# A minibinder against the helix and strand face of a 2'-5' RNA ligase

The site on this 2'-5' RNA ligase from Pseudomonadota posed a problem of mixed chemistry. Leucines, phenylalanines and prolines from helix, strand and loop lay among acidic and hydroxyl-bearing side chains, so a binder had to cover nonpolar surface while accommodating the polar groups around it. All structures and binding effects described here were predicted by computation, and none was measured at the bench.

Target sequence: MPTLLAQARADELQRHLARLTGHEQARVRPYGKHLLIQMHRGDDVDTVARLTELARNRYTAAFRSHTGRWEPLPINGDLAQAADSVATLLAPFLTAE

Starting design, an 83-residue minibinder: NELERILAVLMGDDDSVDALMRSARKLERISRRSGEIMRFLAFIRDIIRMARRSKSPRRSRRLRKAAQELLQNVARYLIRQQQ

Modelled complex:
Amino acid sequence: MPTLLAQARADELQRHLARLTGHEQARVRPYGKHLLIQMHRGDDVDTVARLTELARNRYTAAFRSHTGRWEPLPINGDLAQAADSVATLLAPFLTAE
Amino acid sequence: NELERILAVLMGDDDSVDALMRSARKLERISRRSGEIMRFLAFIRDIIRMARRSKSPRRSRRLRKAAQELLQNVARYLIRQQQ
């Protein structure tokens, strides 16, 4: 079960992504110290990126390569900054269908 | 500056495989000290190669447009990192 804090951070990231992308199809699921960014496309769920908490309100990010590996993005910042950078770099993977 | 010139080319009409590869390699030269950006650019180059190999003109065009947008975004990201 995710903690209340982890779920609150996931909800906050999800709100940032909705604002940044203009749609509600990006959902965020807490998973340990990670916040998984998932695109819900009908019945399919694509995990495209994640944020990882390195310290209090300090995040790094990774994208999911087409081979299924997590590859780091050059992102280090607070939740809002990390969300903005992910939405900028990965915009084509965060478009609505 | 060089990033702005690269972005200007990417904002143009030429989304050919060769043009996209040239832009990707220019961004790689600028980003040599960032392992993360280099690996992201390698991922974009894989998309460009997939577009080259596609037997579907529609799929190839979709892949080239996606790669072009990703390269534009890398350039914009790097410009933002300067100021």
């Amino acid at each position: 079960m995710p903690t209340l804090l982890a779920q609150a951070r996931a909800d906050e990231l999800q709100r940032h992504l909705a604002r940044l992308t203009g749609h509600e199809q990006a959902r965020v699921r807490p998973y340990g110290k990670h916040l998984l960014i998932q695109m819900h496309r009908g019945d399919d769920v694509d995990t495209v990126a994640r944020l990882t908490e390195l310290a209090r309100n300090r995040y790094t990010a990774a994208f999911r390569s087409h081979t299924g590996r997590w590859e780091p993005l050059p992102i280090n910042g607070d939740l809002a900054q990390a969300a903005d950078s992910v939405a900028t770099l990965l915009a084509p993977f965060l478009t609505a269908e | 500056n060089e990033l702005e010139r690269i972005l200007a080319v990417l904002m143009g009409d030429d989304d050919s495989v060769d043009a996209l590869m040239r832009s990707a390699r220019k961004l790689e030269r600028i980003s040599r000290r960032s392992g993360e950006i280099m690996r992201f650019l390698a991922f974009i180059r894989d998309i460009i190669r997939m577009a080259r190999r596609s037997k579907s003109p529609r799929r190839s065009r979709r892949l080239r447009k996606a790669a072009q947008e990703l390269l534009q975004n890398v350039a914009r990201y790097l410009i933002r990192q300067q100021q």

The binder met the target with two helices. Helix 3 laid Phe40 and Phe43 around target Phe63 and ran alongside target Glu71 to Pro74. Helix 4 followed the target's helical stretch from Asp84 to Phe93. Each mutant was made from the best design so far, the template, and compared with it.

## The two contact helices

The N73G mutant was predicted to bind far more strongly than the starting design. Binder Asn73, on helix 4, had rested against target Thr88 and hydrogen-bonded to its backbone, whereas glycine only grazed Thr88 and Leu89. Since giving up a hydrogen bond brought a gain, the likely reading was that the asparagine had been in the way, and that its removal let the helices settle together. Gly73 was carried forward in the new template.

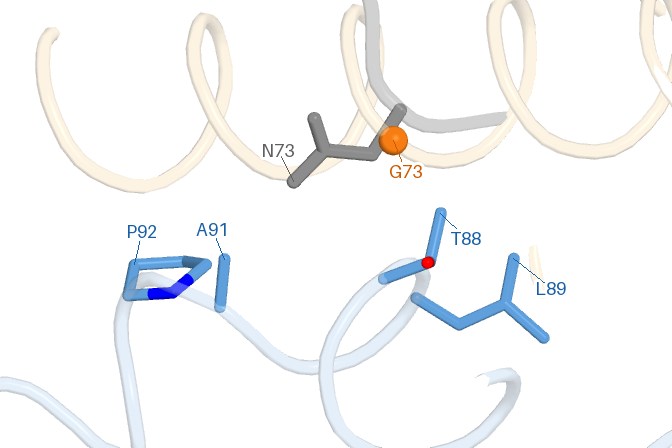
N73G beside target Thr88, Leu89, Ala91 and Pro92, with the old side chain in gray, the new residue in orange and target residues in blue. Each close-up shows one of several predicted models, with close polar atoms joined by dashes; some don't hold up in repeat predictions, and the text doesn't count them.

For the helix 3 double mutant E36D and F43K, computed affinity was far lower than the template's. The shorter Asp36 still reached target Leu73 and Pro74 but lost Pro72. Lys43 kept target Phe63 and formed a salt bridge with Glu71, while abandoning Ser65, His66 and Phe93, all of which the phenyl ring had covered. Lost aromatic packing was a plausible cause, although the two substitutions could not be separated.

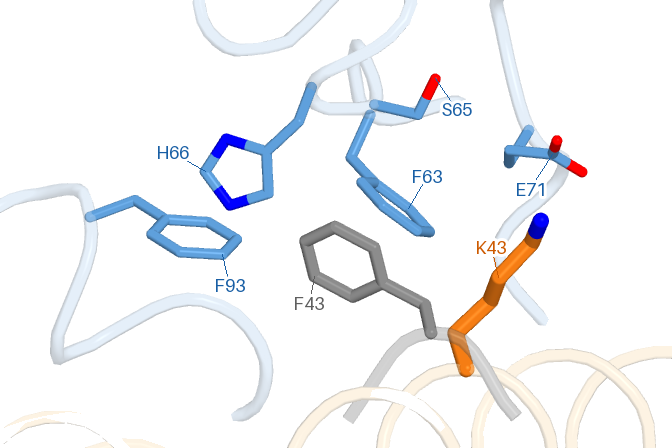
F43K among target Phe63, Ser65, His66, Glu71 and Phe93.

With F40Y, modelled binding appeared diminished. Binder Phe40 sat in a nonpolar cluster of target Phe63, Leu73, Leu89 and Leu90. Tyrosine retained these neighbours and added a hydrogen bond to the Leu89 backbone. Presumably that bond did not repay the cost of stripping water from a hydroxyl in such greasy surroundings.

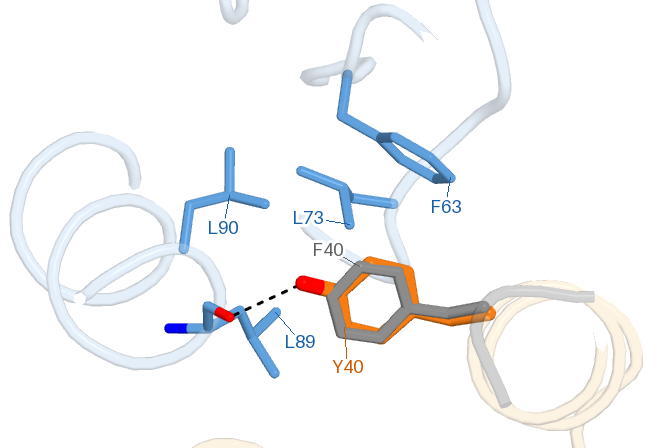
F40Y with target Phe63, Leu73, Leu89 and Leu90.

G73T had a far lower predicted affinity than the template. Where glycine had lain just within reach of target Thr88 and Leu89, the threonine mutant could not be placed reliably on the target, so it offered no contacts to interpret. A β-branched side chain probably needed more room than the gap between the helices allowed.

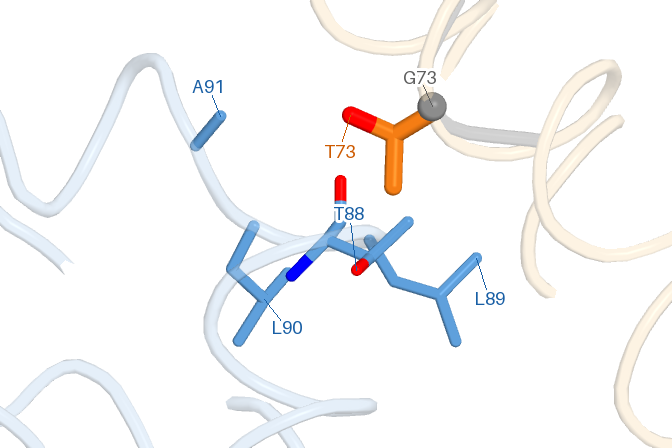
G73T laid onto the template's pose, next to target Thr88, Leu89, Leu90 and Ala91.

## Around target Pro92, His66 and Glu71

The computed effect of E69H was a large reduction in target engagement. Glutamate and histidine at this helix 4 position both leaned on target Pro92, but in the mutant the neighbouring binder Leu70 lost its contact with target Phe93. The rigid imidazole may have shifted the local packing enough to pull that pair apart.

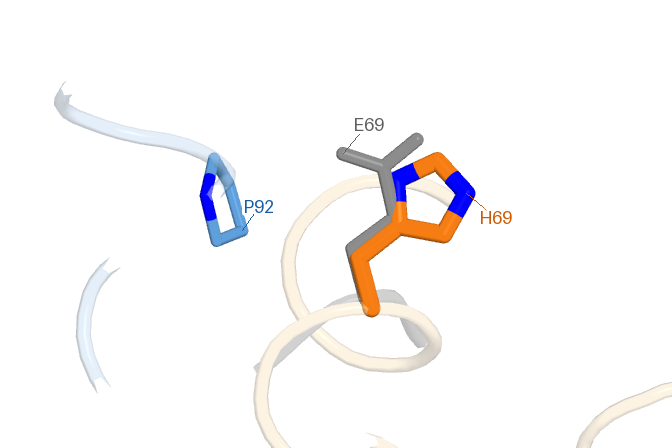
E69H against target Pro92.

The F43Y mutant was expected to bind less strongly than the template. Tyrosine lay against target Phe63, Ser65, His66 and Phe93 just as phenylalanine had, so the contacts did not explain the loss. One possibility was that the hydroxyl became partly buried without finding a partner.

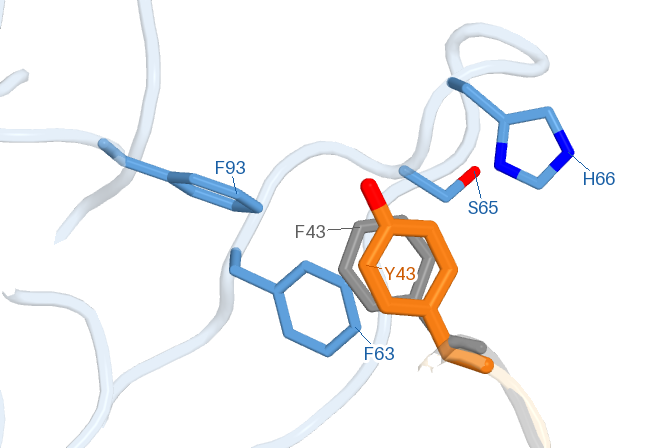
F43Y with target Phe63, Ser65, His66 and Phe93.

Compared with the template, the R39Y mutant's predicted affinity was far lower. Binder Arg39, on helix 3, had formed a salt bridge with target Glu71 in the starting design, though in the template it only brushed Glu71 and Pro72. Tyrosine packed against Glu71 and hydrogen-bonded to it. The closer contact seemed a poor exchange for a flexible, positively charged side chain near that carboxylate.

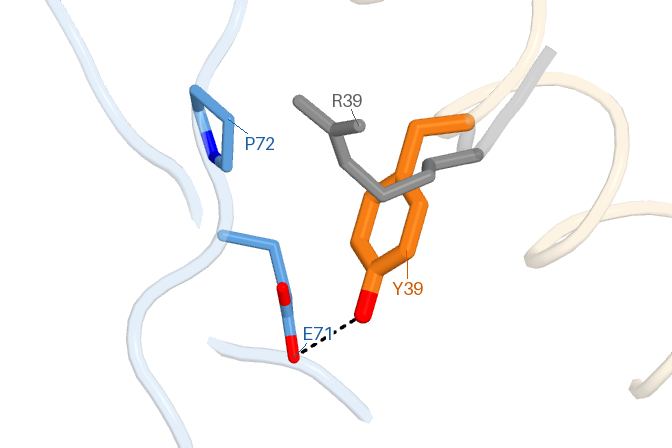
R39Y near target Glu71 and Pro72.

In the presence of E69M, modelled binding appeared essentially unaffected. Methionine rested on target Pro92 as glutamate had. This suggested that the negative charge was dispensable, and that histidine's trouble had come from its shape, since both flexible, unbranched chains were accommodated. With no clear gain, the template kept Glu69.

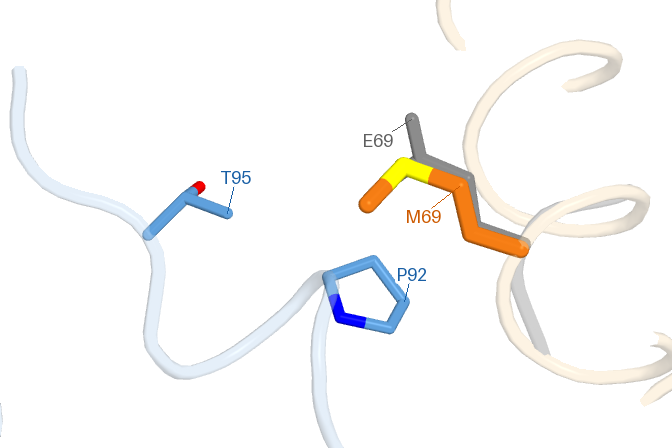
E69M with target Pro92 and Thr95.

I47V came out below the template in predicted affinity. In the template, Ile47 on binder helix 3 reached the target loop residue His66. Valine, one carbon shorter, made no persistent contact with the target, and the loss of that peripheral packing probably accounted for the decline.

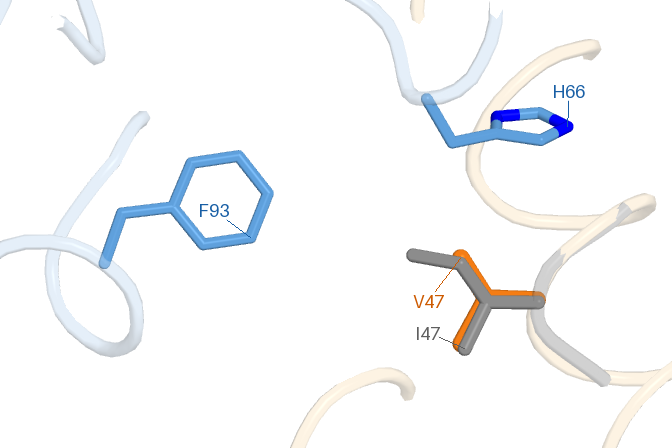
I47V near target His66 and Phe93.

F43W reduced computed target engagement relative to the template. The indole kept phenylalanine's packing against target Phe63, Ser65 and Phe93, while the contact with His66 became a hydrogen bond. As with tyrosine, a larger ring bearing a polar group apparently suited this surface less well than a plain phenyl ring.

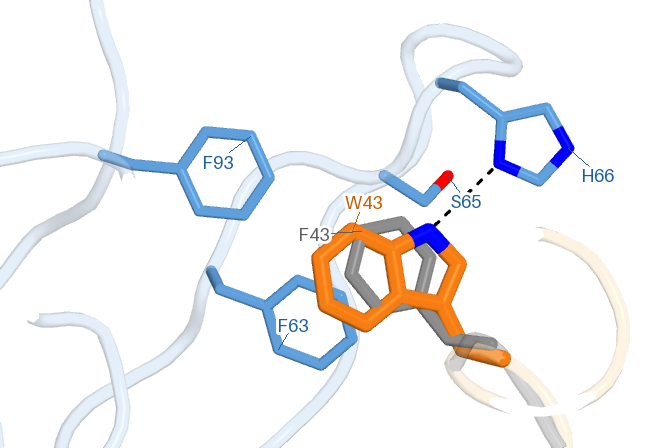
F43W among target Phe63, Ser65, His66 and Phe93.

The F43I mutant was predicted to bind far less strongly than the template. Isoleucine still met target Phe63 and His66 and picked up Glu71, but it lost Ser65 and Phe93. Hydrophobicity alone thus seemed insufficient. Each aromatic residue at binder position 43 had spanned the distance from target Phe63 to Phe93, which neither isoleucine nor lysine managed.

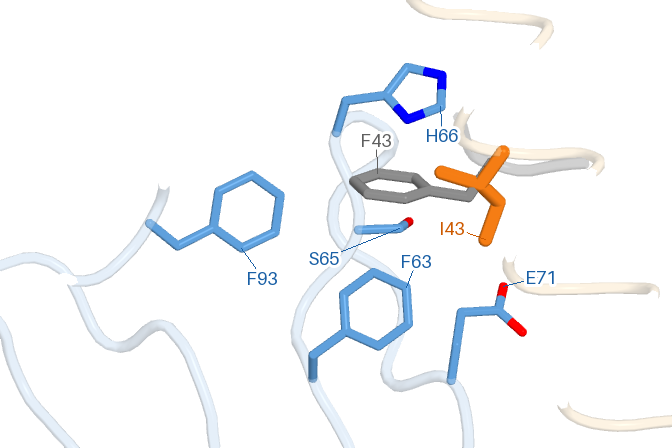
F43I with target Phe63, Ser65, His66, Glu71 and Phe93.

## The target's Pro74 loop and the adjoining helical surface

For E36F, computed affinity was far lower than the template's. Phenylalanine lay along target Pro72, Leu73 and Pro74, the same stretch that glutamate had covered, so the contacts left the result unexplained. The position may be partly exposed, which would suit a side chain that packs with its stem and offers a charged tip to water.

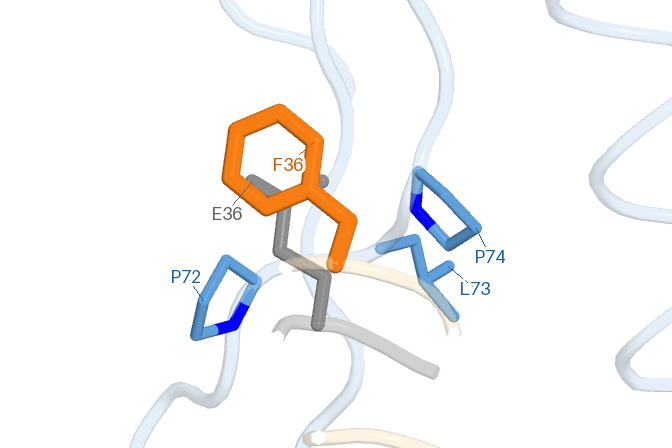
E36F along target Pro72, Leu73 and Pro74.

With I47T and G73Y together, modelled binding appeared greatly diminished. In the template, Ile47 had touched target His66 and Gly73 had skimmed target Thr88 and Leu89, but no trustworthy arrangement of the mutant complex emerged. Crowding by tyrosine would fit the behaviour of asparagine and threonine at binder position 73. Shortening residue 47 had also been unfavourable before, however, so the loss could not be assigned to either substitution alone.

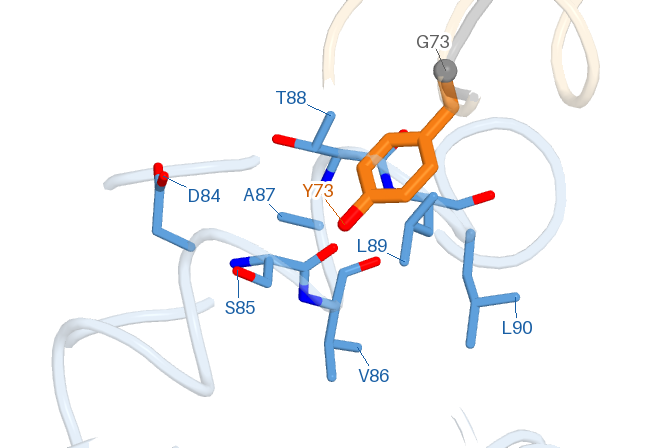
G73Y laid onto the template's pose, beside target residues Asp84 through Leu90.

The pairing of F40Y with L70F gave a lower predicted affinity than the template. Tyr40 again stayed within its nonpolar cluster and hydrogen-bonded to the backbone of target Leu89. On helix 4, Phe70 covered target Pro92 and Phe93 as leucine had. The outcome resembled that of F40Y alone, so the larger residue at position 70 showed no sign of rescuing it.

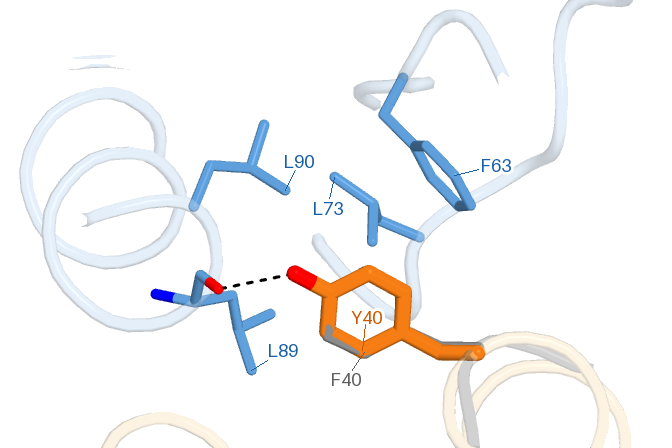
F40Y in the double mutant, with target Phe63, Leu73, Leu89 and Leu90.

I37M improved computed target engagement relative to the template. Both residues at this helix 3 position rested on target Pro74, so no new partner accounted for the gain. Unbranched methionine may have moulded itself better to the proline ring, and it is also generally more at ease in a helix than isoleucine. Met37 joined Gly73 in the template.

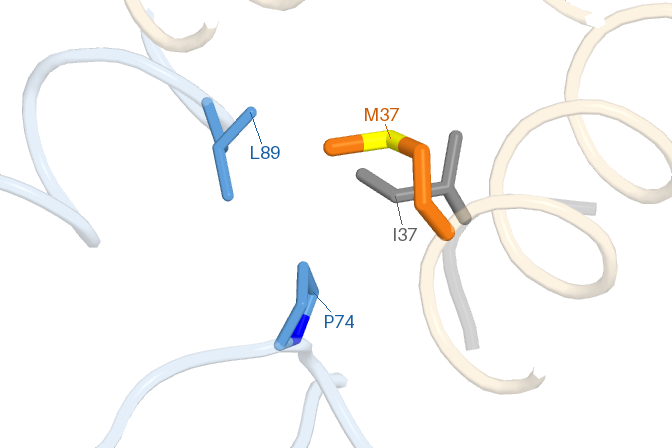
I37M near target Pro74 and Leu89.

The F40I mutant was expected to bind far less strongly than this new template. Isoleucine kept target Leu73 and touched Pro74, but no longer reached Phe63, Leu89 or Leu90. The short, branched side chain probably left empty much of the space that the ring had filled between the target's strand and helix.

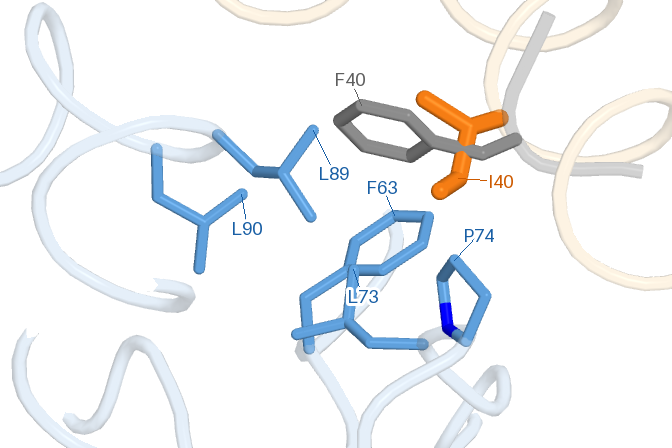
F40I with target Phe63, Leu73, Pro74, Leu89 and Leu90.

For the helix 4 double mutant A66V and Y77F, predicted affinity was higher than the template's. Binder Ala66 had scarcely reached target Pro92, whereas valine sat against both Pro92 and Phe93. Phe77 preserved tyrosine's packing with target Pro74, Ser85 and Leu89 while giving up the hydrogen bond to the Pro74 backbone. The gain could have come from added nonpolar contact, from no longer having to desolvate a hydroxyl, or from both. Neither substitution was tried alone, and both were carried forward.

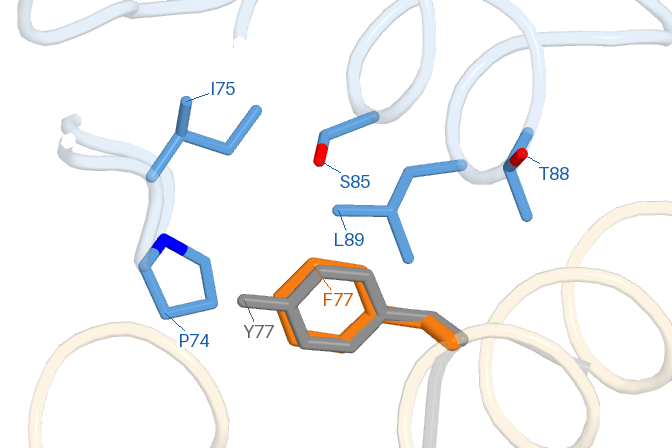
Y77F among target Pro74, Ile75, Ser85, Thr88 and Leu89.

In the presence of F40W, modelled binding appeared about the same as the template's. Tryptophan engaged target Phe63, Leu73, Leu89 and Leu90, as phenylalanine did. The cluster seemed able to take a larger ring, which pointed to the hydroxyl as tyrosine's liability more than to bulk. The template kept Phe40.

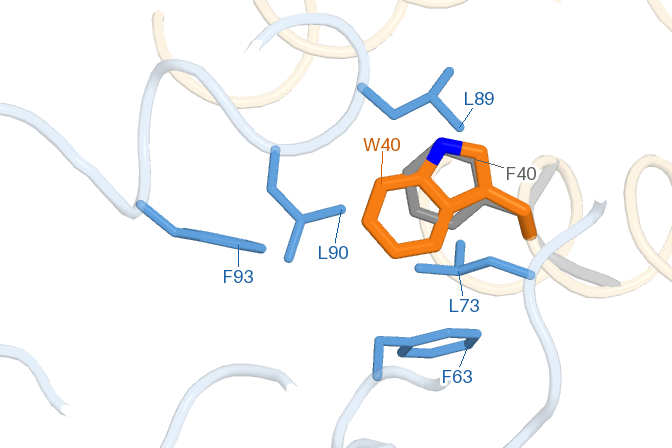
F40W with target Phe63, Leu73, Leu89, Leu90 and Phe93.

## The interface as a whole

The best design carried I37M, A66V, N73G and Y77F. It was predicted to bind far better than the starting design, and its interface was modelled with confidence.

Final sequence: NELERILAVLMGDDDSVDALMRSARKLERISRRSGEMMRFLAFIRDIIRMARRSKSPRRSRRLRKVAQELLQGVARFLIRQQQ

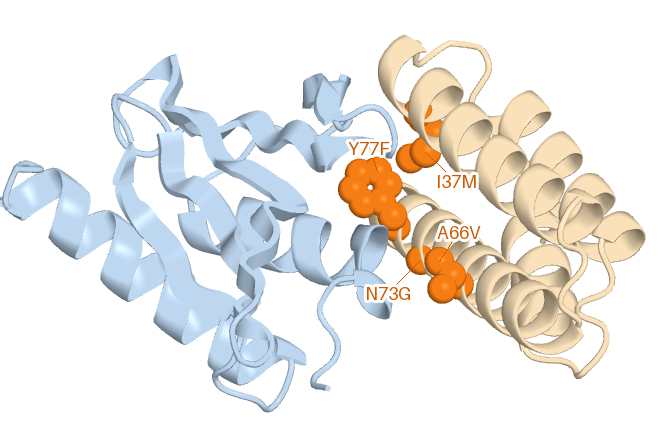
The final complex, with the target in pale blue, the binder in pale orange and the substitutions I37M, A66V, N73G and Y77F as orange spheres.

On binder helix 3, the predictions favoured two aromatic anchors. Position 40 called for phenylalanine or tryptophan against target Phe63 and the leucines beside it, and position 43 did best with phenylalanine spanning target Phe63 and Phe93. Around these anchors, the preferred binder residues were Glu36 and Met37 at the target's Pro74 loop, isoleucine over valine at 47, and Arg39, which formed a salt bridge with target Glu71 in the final model.

On helix 4, they favoured glycine at 73, opposite target Thr88 and Leu89, and Val66 and Phe77 taken as a pair. Position 69 accepted a flexible glutamate or methionine, next to Leu70 on target Pro92 and Phe93. Binder Arg80 bonded with target Asp84 and Thr88, and Asp46 on helix 3 lay against target His66, but neither was varied, so their importance remained untested.

The choices to avoid, according to the predictions, were a bulky or branched side chain at binder position 73, isoleucine or tyrosine at either anchor, tryptophan at 43, and the ring-bearing residues tried at 36, 39 and 69. An added hydrogen bond was a poor guide, since every mutant that gained one at a substituted position fared worse, and two that lost one fared better. Overall, the models favoured a close nonpolar fit at the centre of the site, with flexible charged residues around its edge.